The starting design is a minibinder of 84 residues, folded into three helices and modelled against a bacterial winged helix-turn-helix transcriptional regulator.

The target sequence: MYDKNIVLEHETRTAVRAGKKIKLSPKEYKLLSYFLEHKNSLVDRRKLLTFIWQYAPDVETRVVDVYVGYLRRKIDLGFSERLIYSVRGSGYIFKG

The starting binder: MSEEERRILEEFREAFRRLEAAYDRLDRELEGLDVSEDEVDRLYDRLFTENGGPLQKIYEAAEEGEEEFSEEFRRAFEEAMRRQ

The two are predicted to dock like this:
């Protein structure tokens, strides 16, 4: 099993990485699902804000960054390879 | 909204604002610097470790729509994540 390979179980909102089962909140699950659909592509912070939180794209908030932080803590903590990378000023890239 | 819900919301709001301020501060410090993306991500990870810890249980409970939280709490919780 690849250390970078991650699979989602929809019924339980659970990510599985290297045999570890990681429970996700509804928004964390939606966020990771979106990243998996856009592997190796820049995901604009404003798109995430609108898609995940249904906020207007001009709402001032760090909620995207905060939830990415929680998600990374769950799926990247304890692994040698990071899956989610920041792109300063723009958003995030998922490299899994 | 109950007194307990109000206390939880206040704790979340304060912690969330501290985390936002930490992100804003780090972004300002990094502006214009030639720092590798790997180092930037390590700095963000450390920032979150130092500032993000109190929030997880609260936001997960709010997102699950647990019976113990009123609809008024859930709306206020969503508003707490906005700067205004």
């Amino acid at each position: 099993m690849y250390d970078k390979n991650i699979v989602l179980e929809h019924e339980t909102r659970t990510a599985v990485r290297a045999g570890k089962k990681i429970k996700l909140s509804p928004k964390e699950y939606k966020l990771l699902s979106y990243f998996l659909e856009h592997k190796n592509s820049l995901v604009d912070r404003r798109k995430l804000l609108t898609f995940i939180w249904q906020y207007a794209p001009d709402v001032e908030t760090r909620v995207v960054d905060v939830y990415v932080g929680y998600l990374r803590r769950k799926i990247d903590l304890g692994f040698s390879e990071r899956l989610i990378y920041s792109v300063r000023g723009s958003g995030y890239i998922f490299k899994g | 909204m109950s007194e307990e819900e109000r206390r939880i919301l206040e704790e979340f709001r304060e912690a969330f604002r501290r985390l936002e301020a930490a992100y804003d501060r780090l972004d300002r410090e990094l502006e214009g610097l030639d720092v590798s993306e790997d180092e930037v991500d390590r700095l963000y990870d450390r920032l979150f470790t130092e500032n993000g810890g109190p929030l997880q249980k609260i936001y997960e409970a709010a997102e699950e729509g647990e019976e113990e939280f009123s609809e008024e709490f859930r709306r206020a919780f969503e508003e707490a994540m906005r700067r205004q």

The binder's first helix lays Phe16, Leu19 and Tyr23 against the patch around target Val66, while its Asp24 and Asp27 pair with target Arg62. The second helix reaches from a cluster of target arginines to the target's Tyr67 and Tyr70. The third helix and tail rest near target Tyr55 and Val59. None of these binders has been made or tested, so every structure and outcome here is a prediction.

Each mutation is made on the working design, meaning the best so far, and is carried forward only if it ranks better.

What does p.Glu20Asp do to a first-helix glutamate that rests on target Arg62 and hydrogen bonds to its backbone? The design ranks worse. Aspartate keeps both contacts, but binder Tyr23 loses its hydrogen bond to the backbone of target Asp65. Holding Arg62 with a shorter side chain may pull this part of the helix out of alignment.

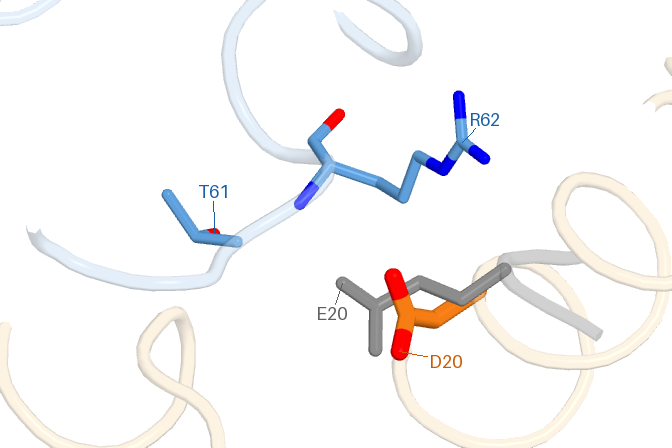
The p.Glu20Asp site, with the old side chain in gray, the new one in orange, and target Thr61 and Arg62 in blue. Throughout, dashed lines are the polar contacts of just the one model drawn; a bond that most other predictions lack is treated as absent in the text.

How does p.Phe16Val fare, one turn away, where the binder's ring covers target Val63 and Val66? It ranks far worse. Valine makes no lasting contact with the target, binder Tyr23 slips off target Val66, and the tail loses a backbone hydrogen bond to target Glu60. Valine is hydrophobic, but probably too short to reach this patch.

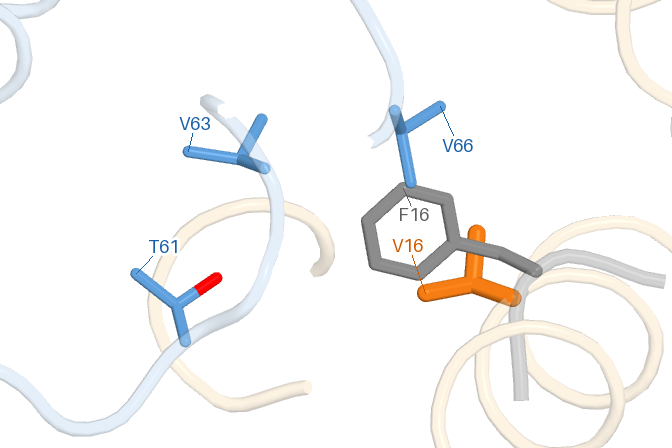
The p.Phe16Val mutation beside target Thr61, Val63 and Val66.

What about p.Glu63Asp in the second helix, where the glutamate touches target Ser25 and hydrogen bonds to target Tyr67? The ranking hardly moves. Aspartate trades Tyr67 for contacts along target Ser25, Pro26 and Lys27, including a salt bridge to the lysine. Binder Glu78 loses its own bridge to that lysine, so the gains and losses may cancel.

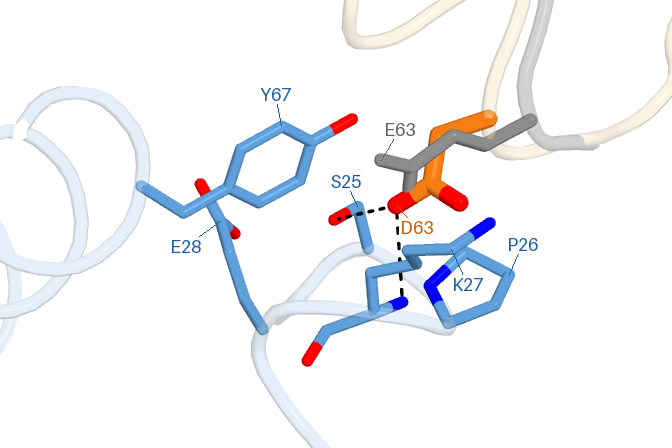
The p.Glu63Asp mutation with target Ser25, Pro26, Lys27 and Tyr67.

What happens when p.Tyr44Arg replaces a second-helix ring that leans on target Ser86? This design ranks about the same. The arginine forms a salt bridge with target Asp65 and a hydrogen bond with target Tyr92. It also sits near target Arg62, and repulsion between the two positive charges may offset those new bonds.

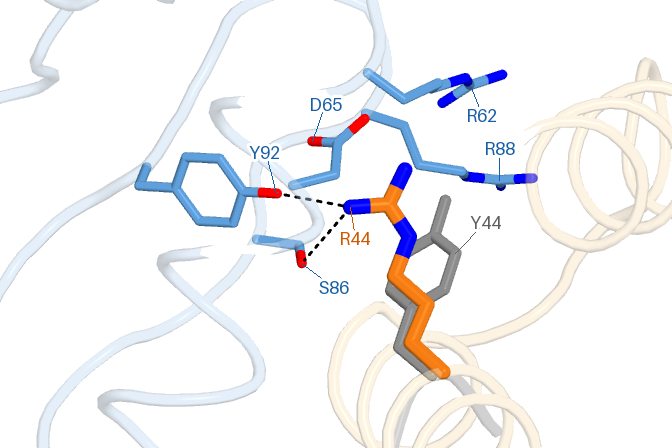
The p.Tyr44Arg mutation among target Arg62, Asp65, Ser86 and Tyr92.

Binder Tyr59, in the second helix, lies against target Glu28, Tyr67 and Tyr70 and hydrogen bonds to the glutamate, so what comes of p.Tyr59Gln? The rank is essentially unchanged. Glutamine still touches both tyrosines and hydrogen bonds to target Tyr70, while binder Gln56 takes over the bond to target Glu28. That rearrangement seems to make up for the missing ring.

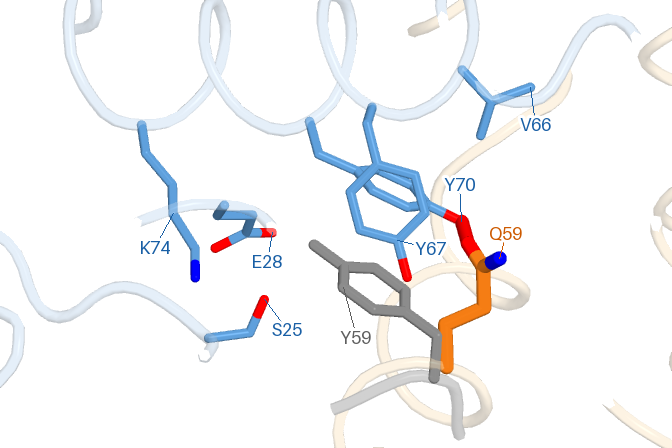
The p.Tyr59Gln mutation facing target Glu28, Tyr67 and Tyr70.

Does p.Arg42Lys matter, at a second-helix position that only grazes target Arg82? The two designs rank about level. Lysine is just as loosely engaged, as one might expect when a peripheral residue keeps its charge.

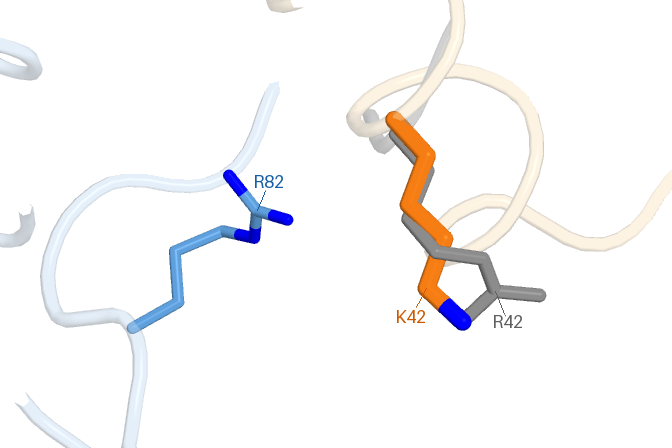
The p.Arg42Lys mutation near target Arg82.

Can leucine, through p.Phe16Leu, stand in for the ring on target Val63 and Val66? The result ranks far worse. Leucine only brushes Val66, binder Tyr23 loses touch with that valine, and binder Glu20 gives up its hydrogen bond to target Arg62. Even a larger aliphatic side chain apparently lacks the reach and flat face of phenylalanine.

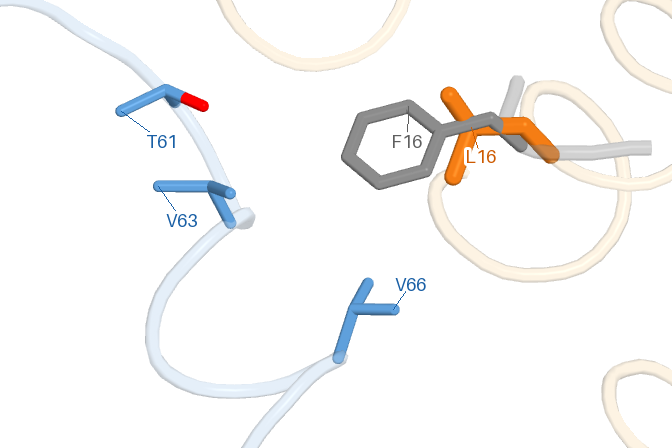
The p.Phe16Leu mutation next to target Thr61, Val63 and Val66.

And p.Phe16His, which offers a different ring to the same two target valines? It ranks worse, though by less than valine or leucine. Histidine holds on to target Val66 but not Val63, and binder Asp41 loses some packing farther along the interface. A flat ring seems to do part of the job, with the larger, nonpolar phenylalanine the best match for this hydrophobic surface.

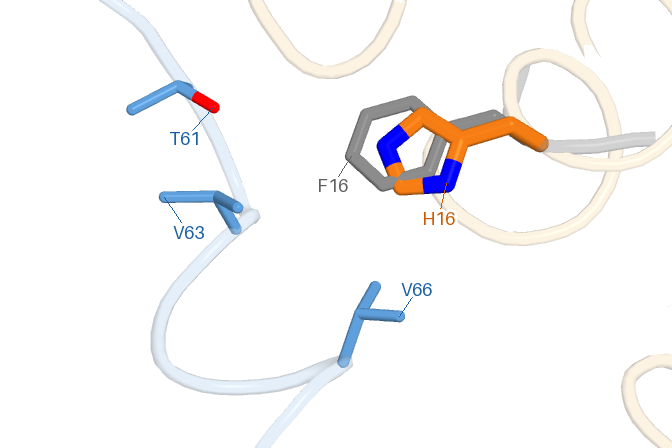
The p.Phe16His mutation with target Thr61, Val63 and Val66.

What does p.Tyr59His do in place of the tyrosine that meets target Glu28, Tyr67 and Tyr70? It ranks better and becomes the working design. Histidine sits against both tyrosines and hydrogen bonds to target Tyr70, and binder Gln56 picks up target Glu28, although the third helix sheds some contacts. Glutamine makes the same local contacts without improving the rank, so these alone cannot explain the gain. A compact, rigid ring may simply fit the space more closely.

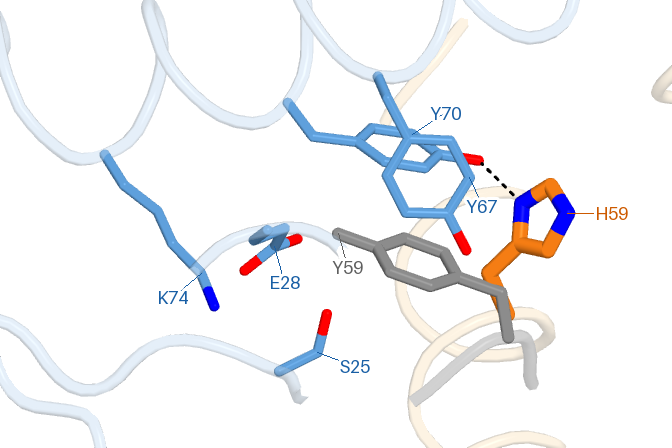
The p.Tyr59His mutation beside target Glu28, Tyr67 and Tyr70.

What follows from p.Ala62Met, at a second-helix alanine with no persistent contact with the target? The design ranks better, so Met62 joins His59 in the working design. Methionine makes no lasting contact either, though binder Leu55 settles against target Tyr70, as it does in the starting design. The larger side chain might steady the binder's own packing, but the contacts leave the cause open.

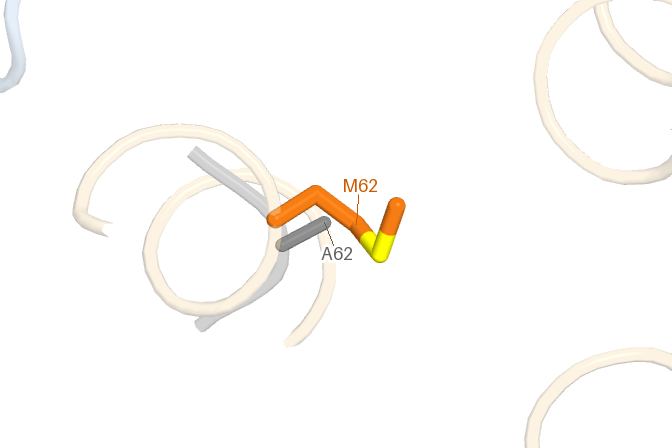
The p.Ala62Met mutation, with no target residue close enough to draw.

How does the interface take p.Tyr23Lys, where the first-helix tyrosine rests on target Arg62 and Asp65 and hydrogen bonds to the latter's backbone? This one ranks far worse. Lysine finds no stable partner on the target, and binder Phe16 comes away from target Val63 and Val66. Removing the ring and adding a positive charge near target Arg62 probably unseats this stretch of helix.

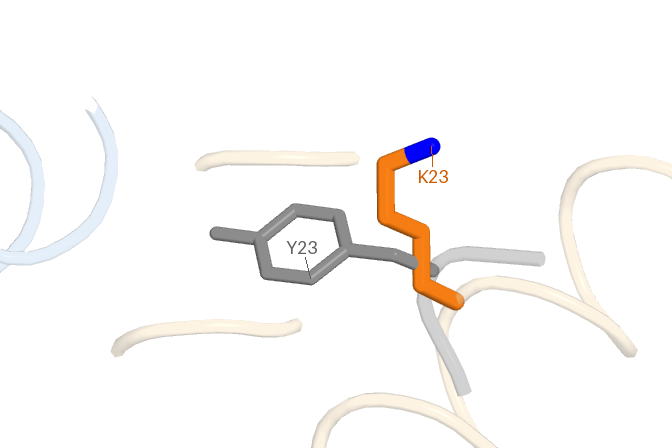
The p.Tyr23Lys mutation, with the old binder laid onto the new pose and no target residue close enough to draw.

Binder Phe48, in the second helix, spans target Val66, Gly69, Tyr70 and Arg73, so what is the effect of p.Phe48Arg? There is little change in rank. Arginine keeps only the contact with Gly69 and lies near the like charge of target Arg72, which loses its salt bridge to binder Asp41. The contacts do not explain why these losses are tolerated.

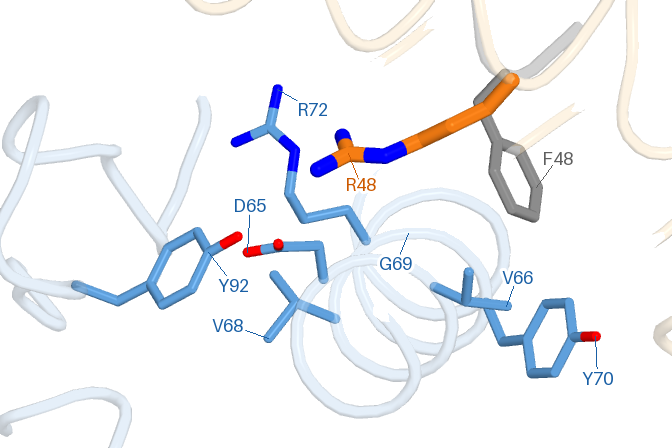
The p.Phe48Arg mutation among target Val66, Gly69, Tyr70 and Arg72.

With binder Met62 in place, what if p.His59Tyr restores the original residue where histidine touches target Tyr67 and bonds to target Tyr70? The reversal ranks far worse. Tyrosine contacts target Glu28 and both rings and hydrogen bonds to target Ser25. However, the bond to Tyr70 disappears, as does the one from binder Gln56 to Glu28. The bulkier ring may crowd out that polar network, which would fit histidine's advantage with or without Met62.

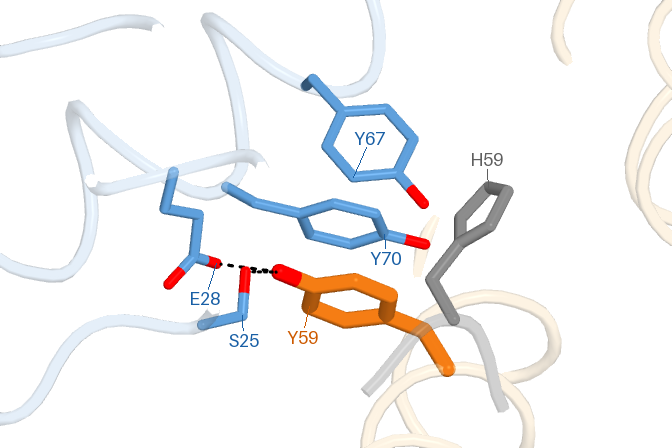
The p.His59Tyr mutation with target Ser25, Glu28, Tyr67 and Tyr70.

What does p.Glu64Asp change, where the second-helix glutamate forms a salt bridge with target Arg13 and touches target Pro26? It ranks roughly even with the working design. The shorter aspartate holds neither contact, which suggests that they contribute little.

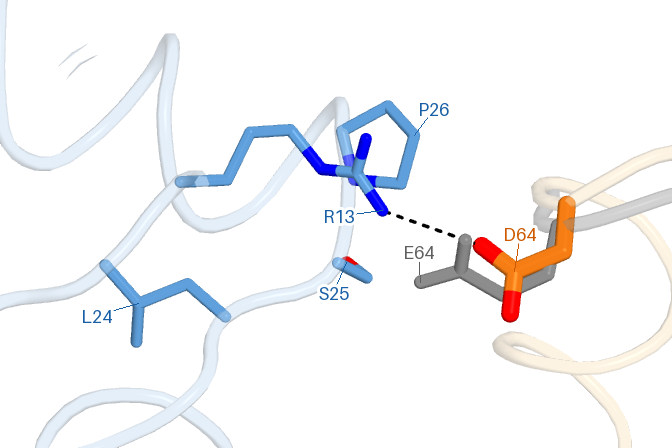
The p.Glu64Asp mutation near target Arg13 and Pro26.

What if p.Glu64Leu instead removes the charge from that partner of target Arg13 and Pro26? Again the ranking stays about where it is. Leucine keeps the proline contact but cannot form the salt bridge. The bridge appears dispensable, as ion pairs often are when water can compete for them.

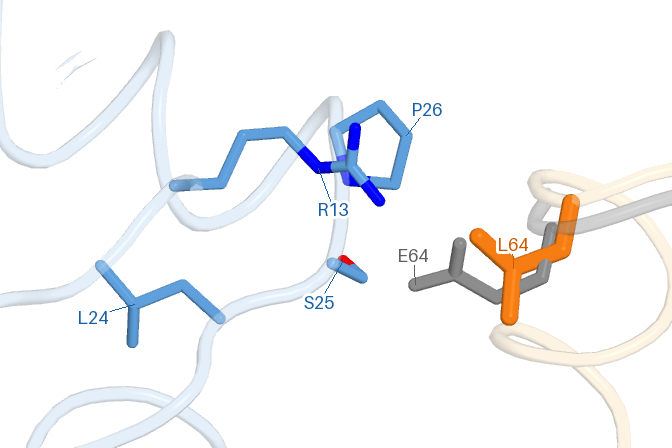
The p.Glu64Leu mutation beside target Arg13 and Pro26.

How does p.Val40Ile fare, enlarging a second-helix valine that rests against target Arg88? It makes no appreciable difference to the rank. Isoleucine touches the same arginine, and its extra carbon seems to find nothing more to cover.

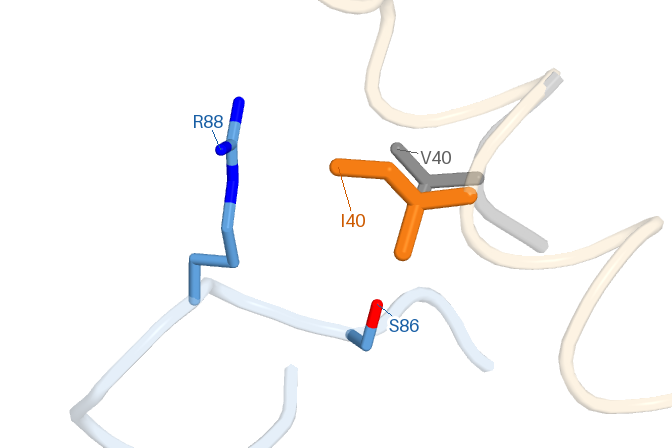
The p.Val40Ile mutation with target Ser86 and Arg88.

What happens when p.Phe48Asp puts an acid in place of the ring lying across target Val66, Gly69, Tyr70 and Arg73? The design ranks about the same. Aspartate touches Gly69 and forms a salt bridge with Arg73, which also gains a hydrogen bond from binder Gln56. These bonds may replace some lost packing, but since arginine is tolerated too, the simpler reading is that this position is permissive.

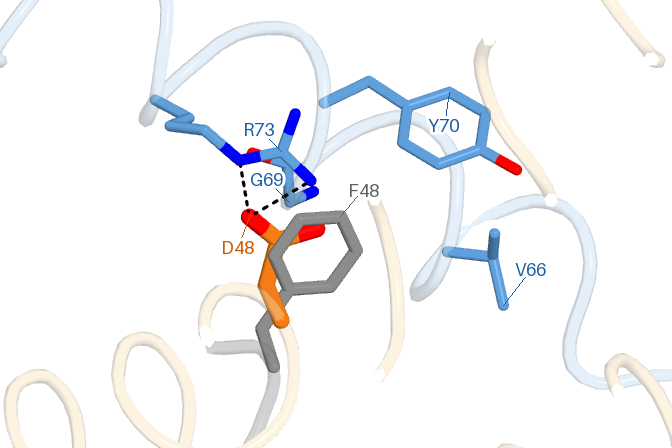
The p.Phe48Asp mutation facing target Val66, Gly69, Tyr70 and Arg73.

The best design overall carries p.Tyr59His + p.Ala62Met. It ranks far better than the start, and its interface is predicted with confidence.

Its sequence: MSEEERRILEEFREAFRRLEAAYDRLDRELEGLDVSEDEVDRLYDRLFTENGGPLQKIHEAMEEGEEEFSEEFRRAFEEAMRRQ

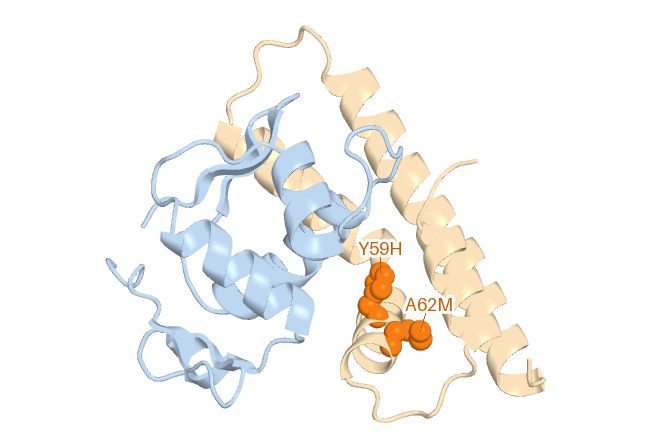
The final complex, with the target in pale blue, the binder in pale orange, and binder His59 and Met62 as orange spheres.

For this target, the predictions favor two aromatic anchors on the binder's first helix: Phe16 over target Val63 and Val66, and Tyr23 against target Arg62 and Asp65. Between them, binder position 20 does better with glutamate than with aspartate. On the second helix, they favor a compact, hydrogen-bonding histidine at 59 against target Tyr67 and Tyr70, along with methionine at 62, whose benefit appears indirect. Binder Asp24, Asp27, Asp38, Asp41 and Asp45 complement the target's Arg62, Arg72 and Arg82, although no mutation here tests their importance.

Binder positions 40, 42, 44, 48, 63 and 64 accept the substitutions tried, and new salt bridges there bring no clear gain in predicted binding. The changes to avoid are a smaller or more polar side chain at 16, a shorter acid at 20, lysine in place of the ring at 23, and a return to tyrosine at 59.